A helical minibinder against a bacterial DUF4160 protein

Our target is a bacterial protein containing a DUF4160 domain, and the sequence we use may be just one domain of it.

Target sequence: MVAYKWEAGGSMPTIRRFANCKIAIYADDHLPPHFHIEGRGFRALVEIETLEVRAGDIRRAAEALEWAASNRDLLRAEWNRIVRRD

Our binder is a 91-residue minibinder, and it starts as: AIEELRRAEPAFEEVRVPSNKEIMKAVIIKVEIRELERAGEPGGPERIRRLREELAVVERRLARLSPISDPREARLQAAQRAVRRAERAAQ

Backbone model:
């Protein structure tokens, strides 16, 4: 059984899983609102509002980024909930 | 950790920075096309046509800028090319 995207109540910062990576937001982040893309052998740091890649490699992250670009409001809300505790 | 990532980025600037930029362009174009298709407004089909032309340019540039750096990905792509070659030869 591989149903990781429904792990409510866990301490995992996972926002959404894709075939080869996940989007995550961590509570201890210090920079403008951003999210992480984490996959096997790659990772990237992307600002929510601008979609600027601050660090890392997005060559294998197009699906995750397409979702993120269409869901900025959700990412902004999740960042506020996780980082700001709103 | 941020300092280390910034140092790594300059080391790959000639390849990775252009690839990240072109990848993001393609993402934004695809999302815009999807939004226009959903909205169905007058003039949408013409804008979609122009965006598809732009996307084709970006994807051709990506094919030139995206060297395979992951051995597993390289093997997968090589296998996919071999399958396509065999399919063309069978036609």
């Amino acid at each position: 059984m591989v149903a990781y995207k429904w792990e409510a109540g866990g301490s995992m910062p996972t926002i959404r899983r894709f075939a080869n990576c996940k989007i995550a937001i961590y509570a201890d982040d210090h920079l403008p609102p951003h999210f992480h893309i984490e996959g096997r052998g790659f990772r990237a740091l992307v600002e929510i509002e601008t979609l600027e890649v601050r660090a890392g490699d997005i060559r294998r992250a197009a699906e995750a980024l397409e979702w993120a670009a269409s869901n900025r409001d959700l990412l902004r809300a999740e960042w506020n909930r996780i980082v700001r505790r709103d | 950790a941020i300092e280390e990532l910034r140092r790594a980025e300059p080391a790959f600037e000639e390849v990775r920075v252009p690839s990240n930029k072109e990848i993001m362009k393609a993402v934004i174009i695809k999302v815009e096309i999807r939004e226009l298709e959903r909205a169905g407004e007058p003039g949408g089909p013409e804008r979609i046509r122009r965006l598809r032309e732009e996307l084709a340019v970006v994807e051709r540039r990506l094919a030139r800028l995206s060297p395979i750096s992951d051995p597993r990905e390289a093997r997968l792509q090589a296998a996919q090319r071999a399958v396509r070659r065999a399919e063309r030869a069978a036609q």

The site on the target is a stretch of loop, including L51 and G56 through R59, and the helix after it, which carries L65 and E66. So we have hydrophobic side chains and exposed backbone, with a positive charge on one side and a negative charge on the other. The starting binder meets this surface mainly with its first helix.

Nothing here is measured in the laboratory: every structure and every effect on binding is a computational prediction. We compare each mutant with the current lead, the best design so far. Mutations are always on the binder.

Mutant 1. We begin with M24→I and K30→H, both in the first helix. M24 rests against the target's L51, I58 and L65, and K30 forms a salt bridge with its E66. Here the pair sharply lowers predicted binding. No reliable bound arrangement emerges, so we have no new contacts to inspect. Isoleucine is shorter and branches near the backbone, so it may not reach where methionine does, and histidine is a short, mostly neutral substitute for lysine. Either could be responsible, and we keep the starting design.

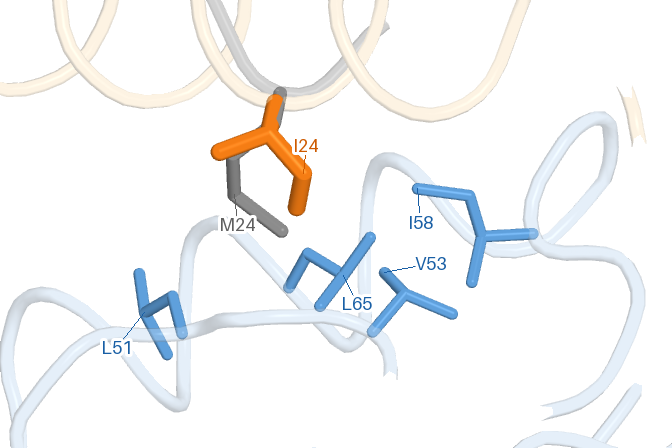
M24→I beside the target's L51, V53, I58 and L65, with the old side chain gray, the new one orange and target residues blue. Here and below, any dashes link polar atoms that lie close in one sampled model; a bond that most other predictions lack is treated as absent in the text.

Mutant 2. Next is K21→P, at a first-helix position with no lasting contact with the target. Predicted binding strength seems about level with the current lead. The proline makes no lasting contact either, although the binder shifts on the target. Proline often disrupts helices, but this one follows closely on the binder's P18 and may be near enough to the start of a helical stretch to be tolerated. We do not keep it.

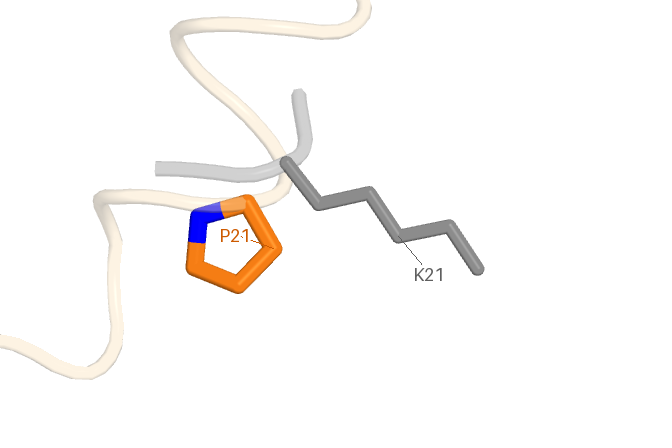
K21→P, with no target residue near enough to be drawn.

Mutant 3. Now we pair K30→H with V31→R. Both original residues meet the target's E66, the lysine by charge and the valine by packing. Assessed together, they give a binder predicted to fall far short of the current lead. Again there is no dependable model of the complex. You might expect arginine to suit a nearby glutamate, but it may be too bulky for the valine's space. K30→H is common to this mutant and the first, which makes it a suspect, though we never see it alone.

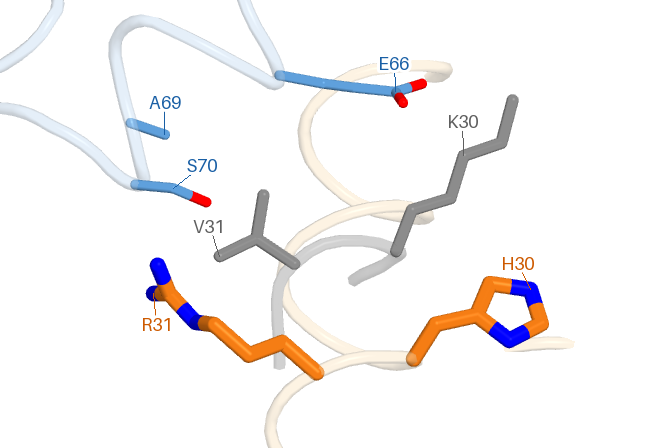
V31→R and K30→H laid onto the earlier pose, near the target's E66, A69 and S70.

Mutant 4. Take R16→M, in the first helix, where the arginine has no consistent partner on the target. If this mutation goes ahead, the current lead is expected to be outperformed. The methionine settles against the target's G56 and D57, and the binder shifts. E73, in its second helix, now forms a salt bridge with the target's R59, while also coming close to the like-charged D57. Plausibly, a flexible nonpolar side chain lies more easily against this loop, and removing a positive charge helps near R59. We carry R16→M forward.

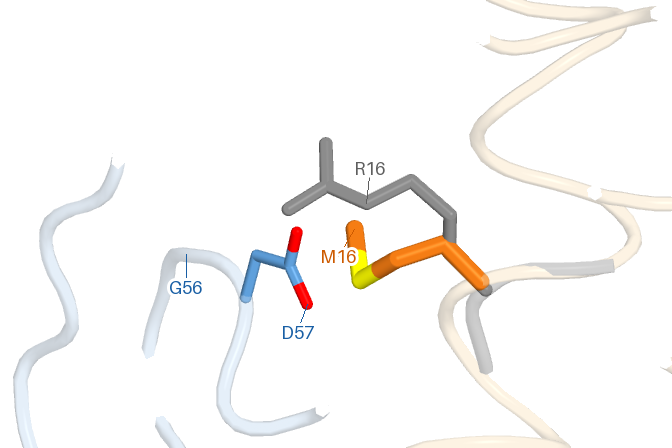
R16→M with the target's G56 and D57.

Mutant 5. In the second helix, we try S69→D and E73→D. S69 just grazes the target's R59, and E73 has that salt bridge to R59, with D57 nearby. If the binder is edited this way, it is predicted to bind much less strongly. The binder's D69 finds no stable partner, and its D73 only brushes R59. The pose moves, bringing the binder's F12 and M16 onto the target's A55, and its V17 onto D57. Negative charge alone is apparently not enough: aspartate is one carbon shorter than glutamate and may lack the reach.

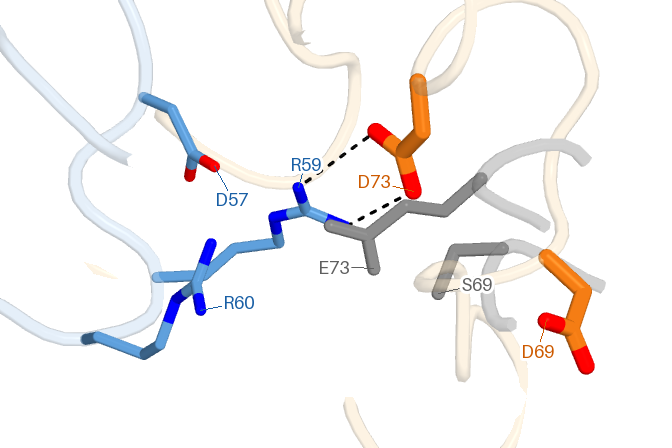
E73→D and S69→D near the target's D57, R59 and R60.

Mutant 6. This is A11→P, at a first-helix alanine that does not regularly touch the target. With this mutation on the binder, predicted binding is down against the current lead. The proline scarcely meets the target's R43, but the binder repositions. Its F12 moves onto the target's R43 and A55, its V17 onto D57, and its E73 loses the salt bridge to R59. Proline restricts the backbone, so it probably reshapes this segment and changes how the binder sits.

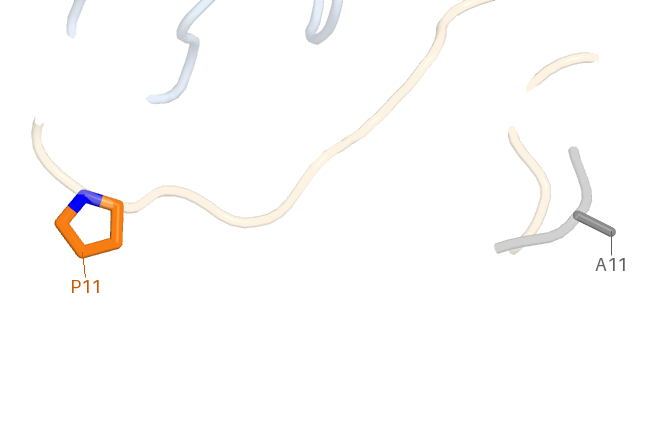
A11→P, with the old binder laid onto the new pose and no target residue within drawing range.

Mutant 7. We combine F12→I, N20→R and R34→K along the first helix. F12 lies against the target's R59, and R34 forms a salt bridge with E66. N20 packs against the target's I58 and hydrogen-bonds to the backbone of both G56 and I58. Here the three mutations greatly lower predicted binding. The new isoleucine and lysine make no lasting contacts. The arginine keeps the G56 bond and lies against V53 and I58, but loses the I58 bond. As the pose shifts, the binder's V31 reaches the target's A69, and its E73 parts from R59. With so much disturbed, we cannot single out a cause.

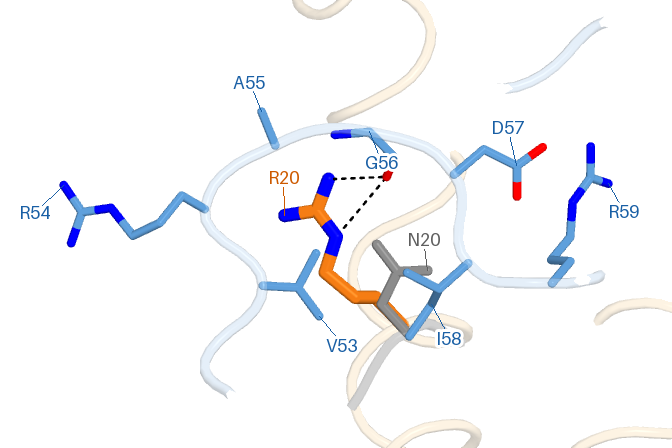
N20→R alongside the target's loop from V53 to R59.

Mutant 8. Consider N20→L with E35→D. N20 makes those two backbone hydrogen bonds, while E35 only skims the target's S70. Computed binding strength for this mutant seems far lower than for the current lead, and no trustworthy pose is found. Leucine is roughly the size of asparagine, but its side chain cannot hydrogen-bond, so it could leave the target's backbone covered without a partner. That is the likelier explanation, although E35→D may contribute.

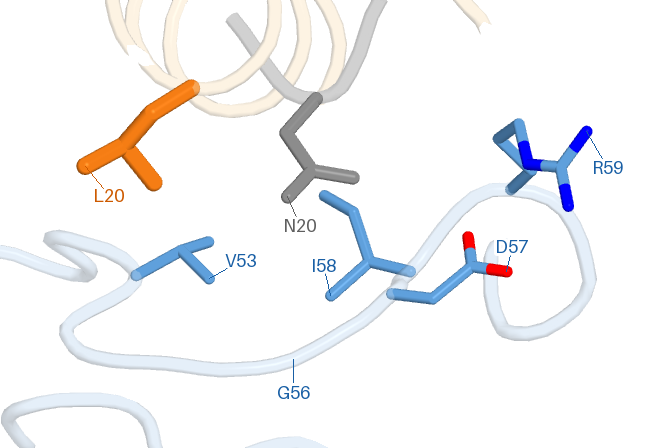
N20→L laid onto the earlier pose, near the target's V53 and G56 through R59.

Mutant 9. Now we have M16→Y, I23→T and E59→R. M16 covers the target's G56 and D57, and I23 lies against its I58 and R59. The binder's E59, in the second helix, has no regular contact. Assessed as a set, these give a binder predicted to underperform the current lead. The tyrosine leaves G56, packs against the target's D57 and R59, and hydrogen-bonds to the latter. The threonine touches only I58, and the binder's new arginine finds no partner. Notice that gaining a hydrogen bond does not guarantee a better design.

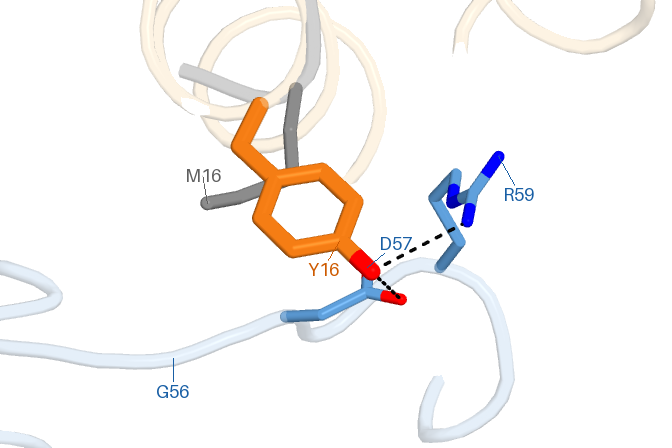
M16→Y with the target's G56, D57 and R59.

Mutant 10. We try I23→T with E32→R. Again, I23 touches the target's I58 and R59, while E32, also in the first helix, has no steady partner. If these go ahead, the model expects the current lead to be outperformed. The threonine keeps I58 and gives up R59, and the new arginine makes no steady contact. The contacts do not explain the gain, and we cannot divide the credit. Since threonine works here, the previous mutant more likely suffered from one of its other mutations. We carry both forward.

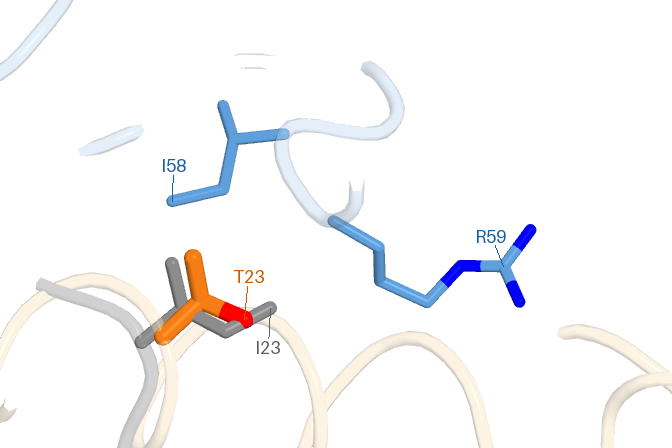
I23→T beside the target's I58 and R59.

Mutant 11. We pair A11→P with E41→S, which lies in a binder loop. Neither original residue holds a contact with the target. Edited this way, the binder is predicted to bind far less strongly. The new residues make no lasting contacts either, but the pose changes. The binder's F12 trades the target's R59 for R43 and A55, its M16 leaves G56 and D57, and its V17 moves onto D57. This resembles the rearrangement with A11→P alone, which points toward the proline.

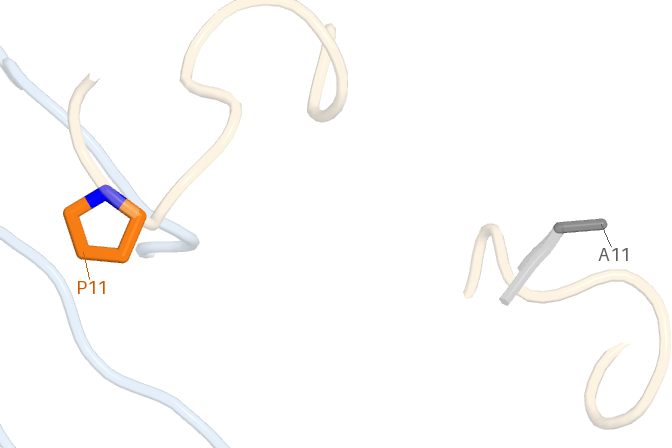
A11→P, with the old binder placed on the new pose and no target residue close enough to show.

Mutant 12. Next, N20→E alone changes the residue that bonds to the backbone of the target's G56 and I58. With this on the binder, predicted binding is far down against the current lead, and the complex cannot be placed with confidence. Asparagine's amide can both donate and accept hydrogen bonds, whereas charged glutamate can only accept them, and it brings a negative charge toward the target's D57. Taken with the arginine and leucine mutants, this suggests that the loop needs both the length and the chemistry of asparagine.

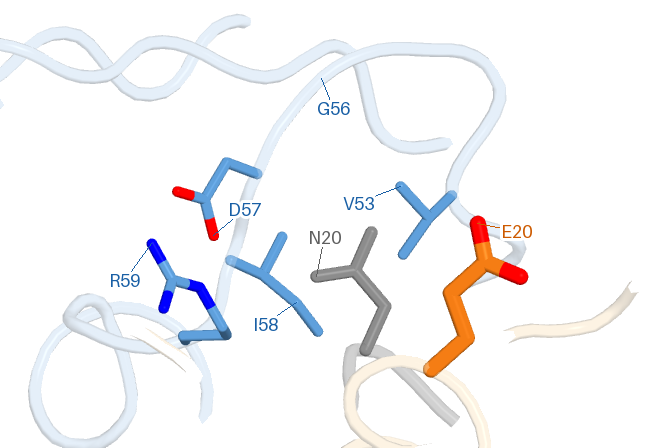
N20→E laid onto the earlier pose, beside the target's V53 and G56 through R59.

Mutant 13. We combine F12→W, K30→L and S69→T. In the current lead, F12 rests on the target's R59, K30 packs against E66, and S69 hydrogen-bonds to R59. Here the mutations lower predicted binding by a wide margin. The leucine still meets E66, but the threonine loses its contact and the tryptophan moves to the target's R54, A55 and G56. The binder's L5 reaches A55, and its R6 bonds to the backbone of R54, bringing two positive charges together. Its E73 loses salt bridges to R59 and R60. The larger ring may encourage this shift, though we cannot isolate it.

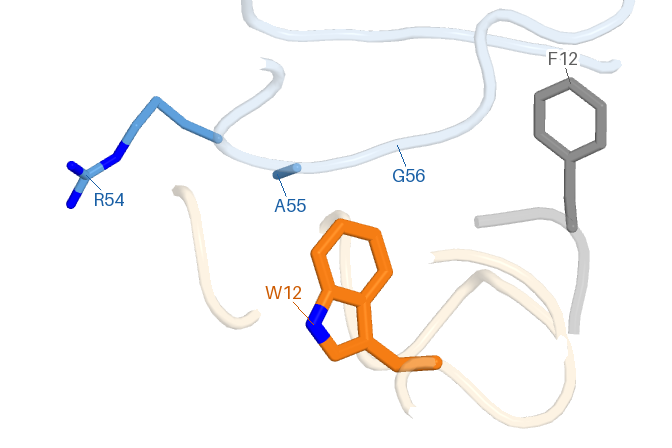
F12→W with the target's R54, A55 and G56, the old binder laid onto the new pose.

Mutant 14. Now take E41→S in the loop, with R50→E and P71→A in the second helix. None of the original residues is in steady contact with the target. Predicted binding strength seems higher than for the current lead. The replacements make no steady contacts either, but the binder's S69 now packs against the target's R59. Removing the nearby proline might let that segment settle, although any of the three could be helping. We carry them all forward, and the result adds to our suspicion of the proline in mutant 11.

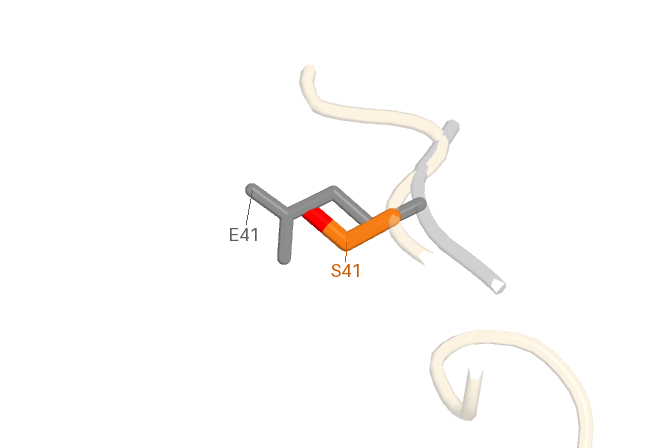
E41→S, with no target residue near enough to appear.

Mutant 15. We try F12→L, at the contact with the target's R59, and R34→K, at the salt bridge with E66. Assessed together, they are predicted to underperform the current lead. The lysine keeps the salt bridge, but the leucine makes no stable contact, and the binder's M16 slides from the target's G56 toward R59. An aromatic ring can lie flat against arginine in a way leucine cannot, so losing F12 is the more probable cause.

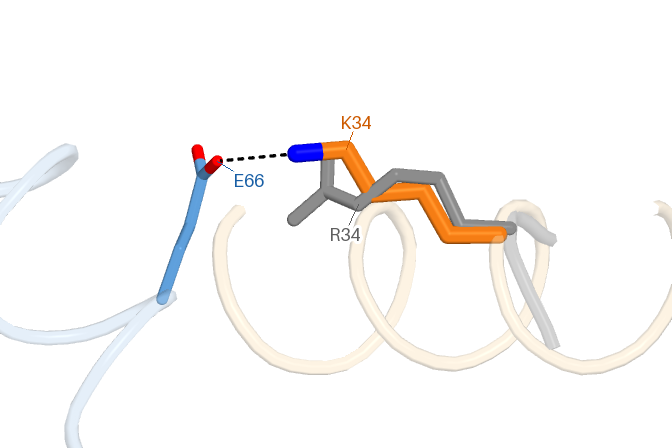
R34→K with the target's E66.

Mutant 16. We make S69→A, where the serine both hydrogen-bonds to and packs against the target's R59. If this goes ahead, the current lead is expected to be roughly matched. The alanine keeps the packing without the hydrogen bond. So that bond appears dispensable, and small size may matter more, consistent with the lost contacts of aspartate and threonine here. We keep the serine.

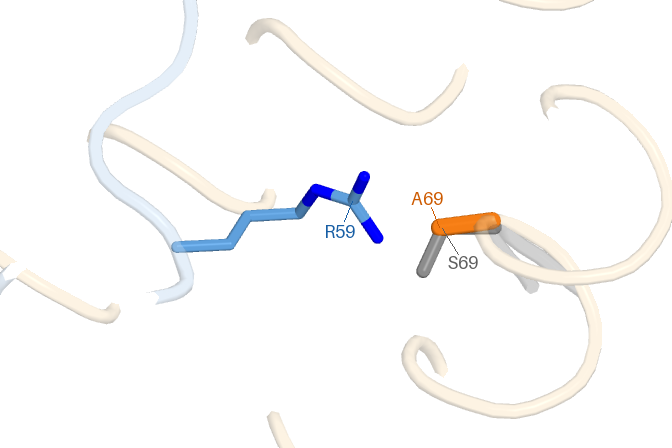
S69→A beside the target's R59.

The best design overall is mutant 14, carrying R16→M, I23→T, E32→R, E41→S, R50→E and P71→A. It is predicted to bind far better than the starting design, with a confidently modelled interface.

Final sequence: AIEELRRAEPAFEEVMVPSNKETMKAVIIKVRIRELERAGSPGGPERIRELREELAVVERRLARLSPISDAREARLQAAQRAVRRAERAAQ

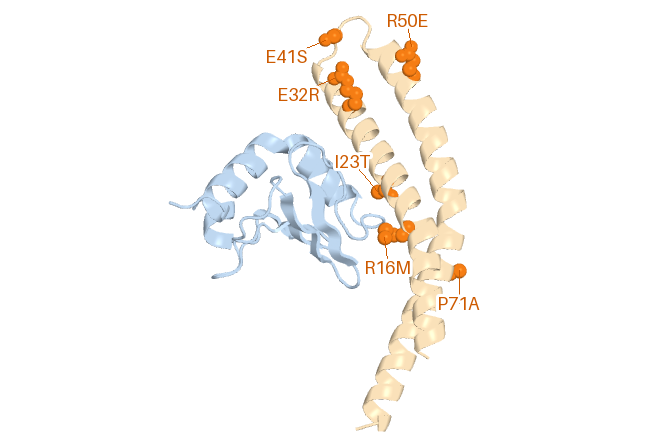
The whole final complex, with the target pale blue, the binder pale orange and side chains that differ from the start as orange spheres.

So what does this target want? Along its loop, the predictions favor asparagine at binder position 20, bonding to the backbone of G56 and I58, and methionine at 16, lying over G56 and D57. On the target's hydrophobic patch, they favor keeping the binder's M24 against L51, I58 and L65, with V27 against A62, L65 and E66. Threonine is enough at binder position 23.

Around the target's R59, the favored design has phenylalanine at 12, serine at 19, a small residue at 69, and acidic partners in D70 and E73, the last also reaching R60. Around the target's E66, it keeps K30 and V31 for packing and R34 for a salt bridge. Several of these preferences rest on combined mutations, and the binder's S19, V27 and D70 are never varied.

The predictions argue most directly against glutamate at binder position 20 and proline at 11. More tentatively, they disfavor other replacements for N20 or F12, histidine at 30, and a shorter acid at 73. They also favor attention to positions away from the contact surface, since mutations there can change how the whole binder sits.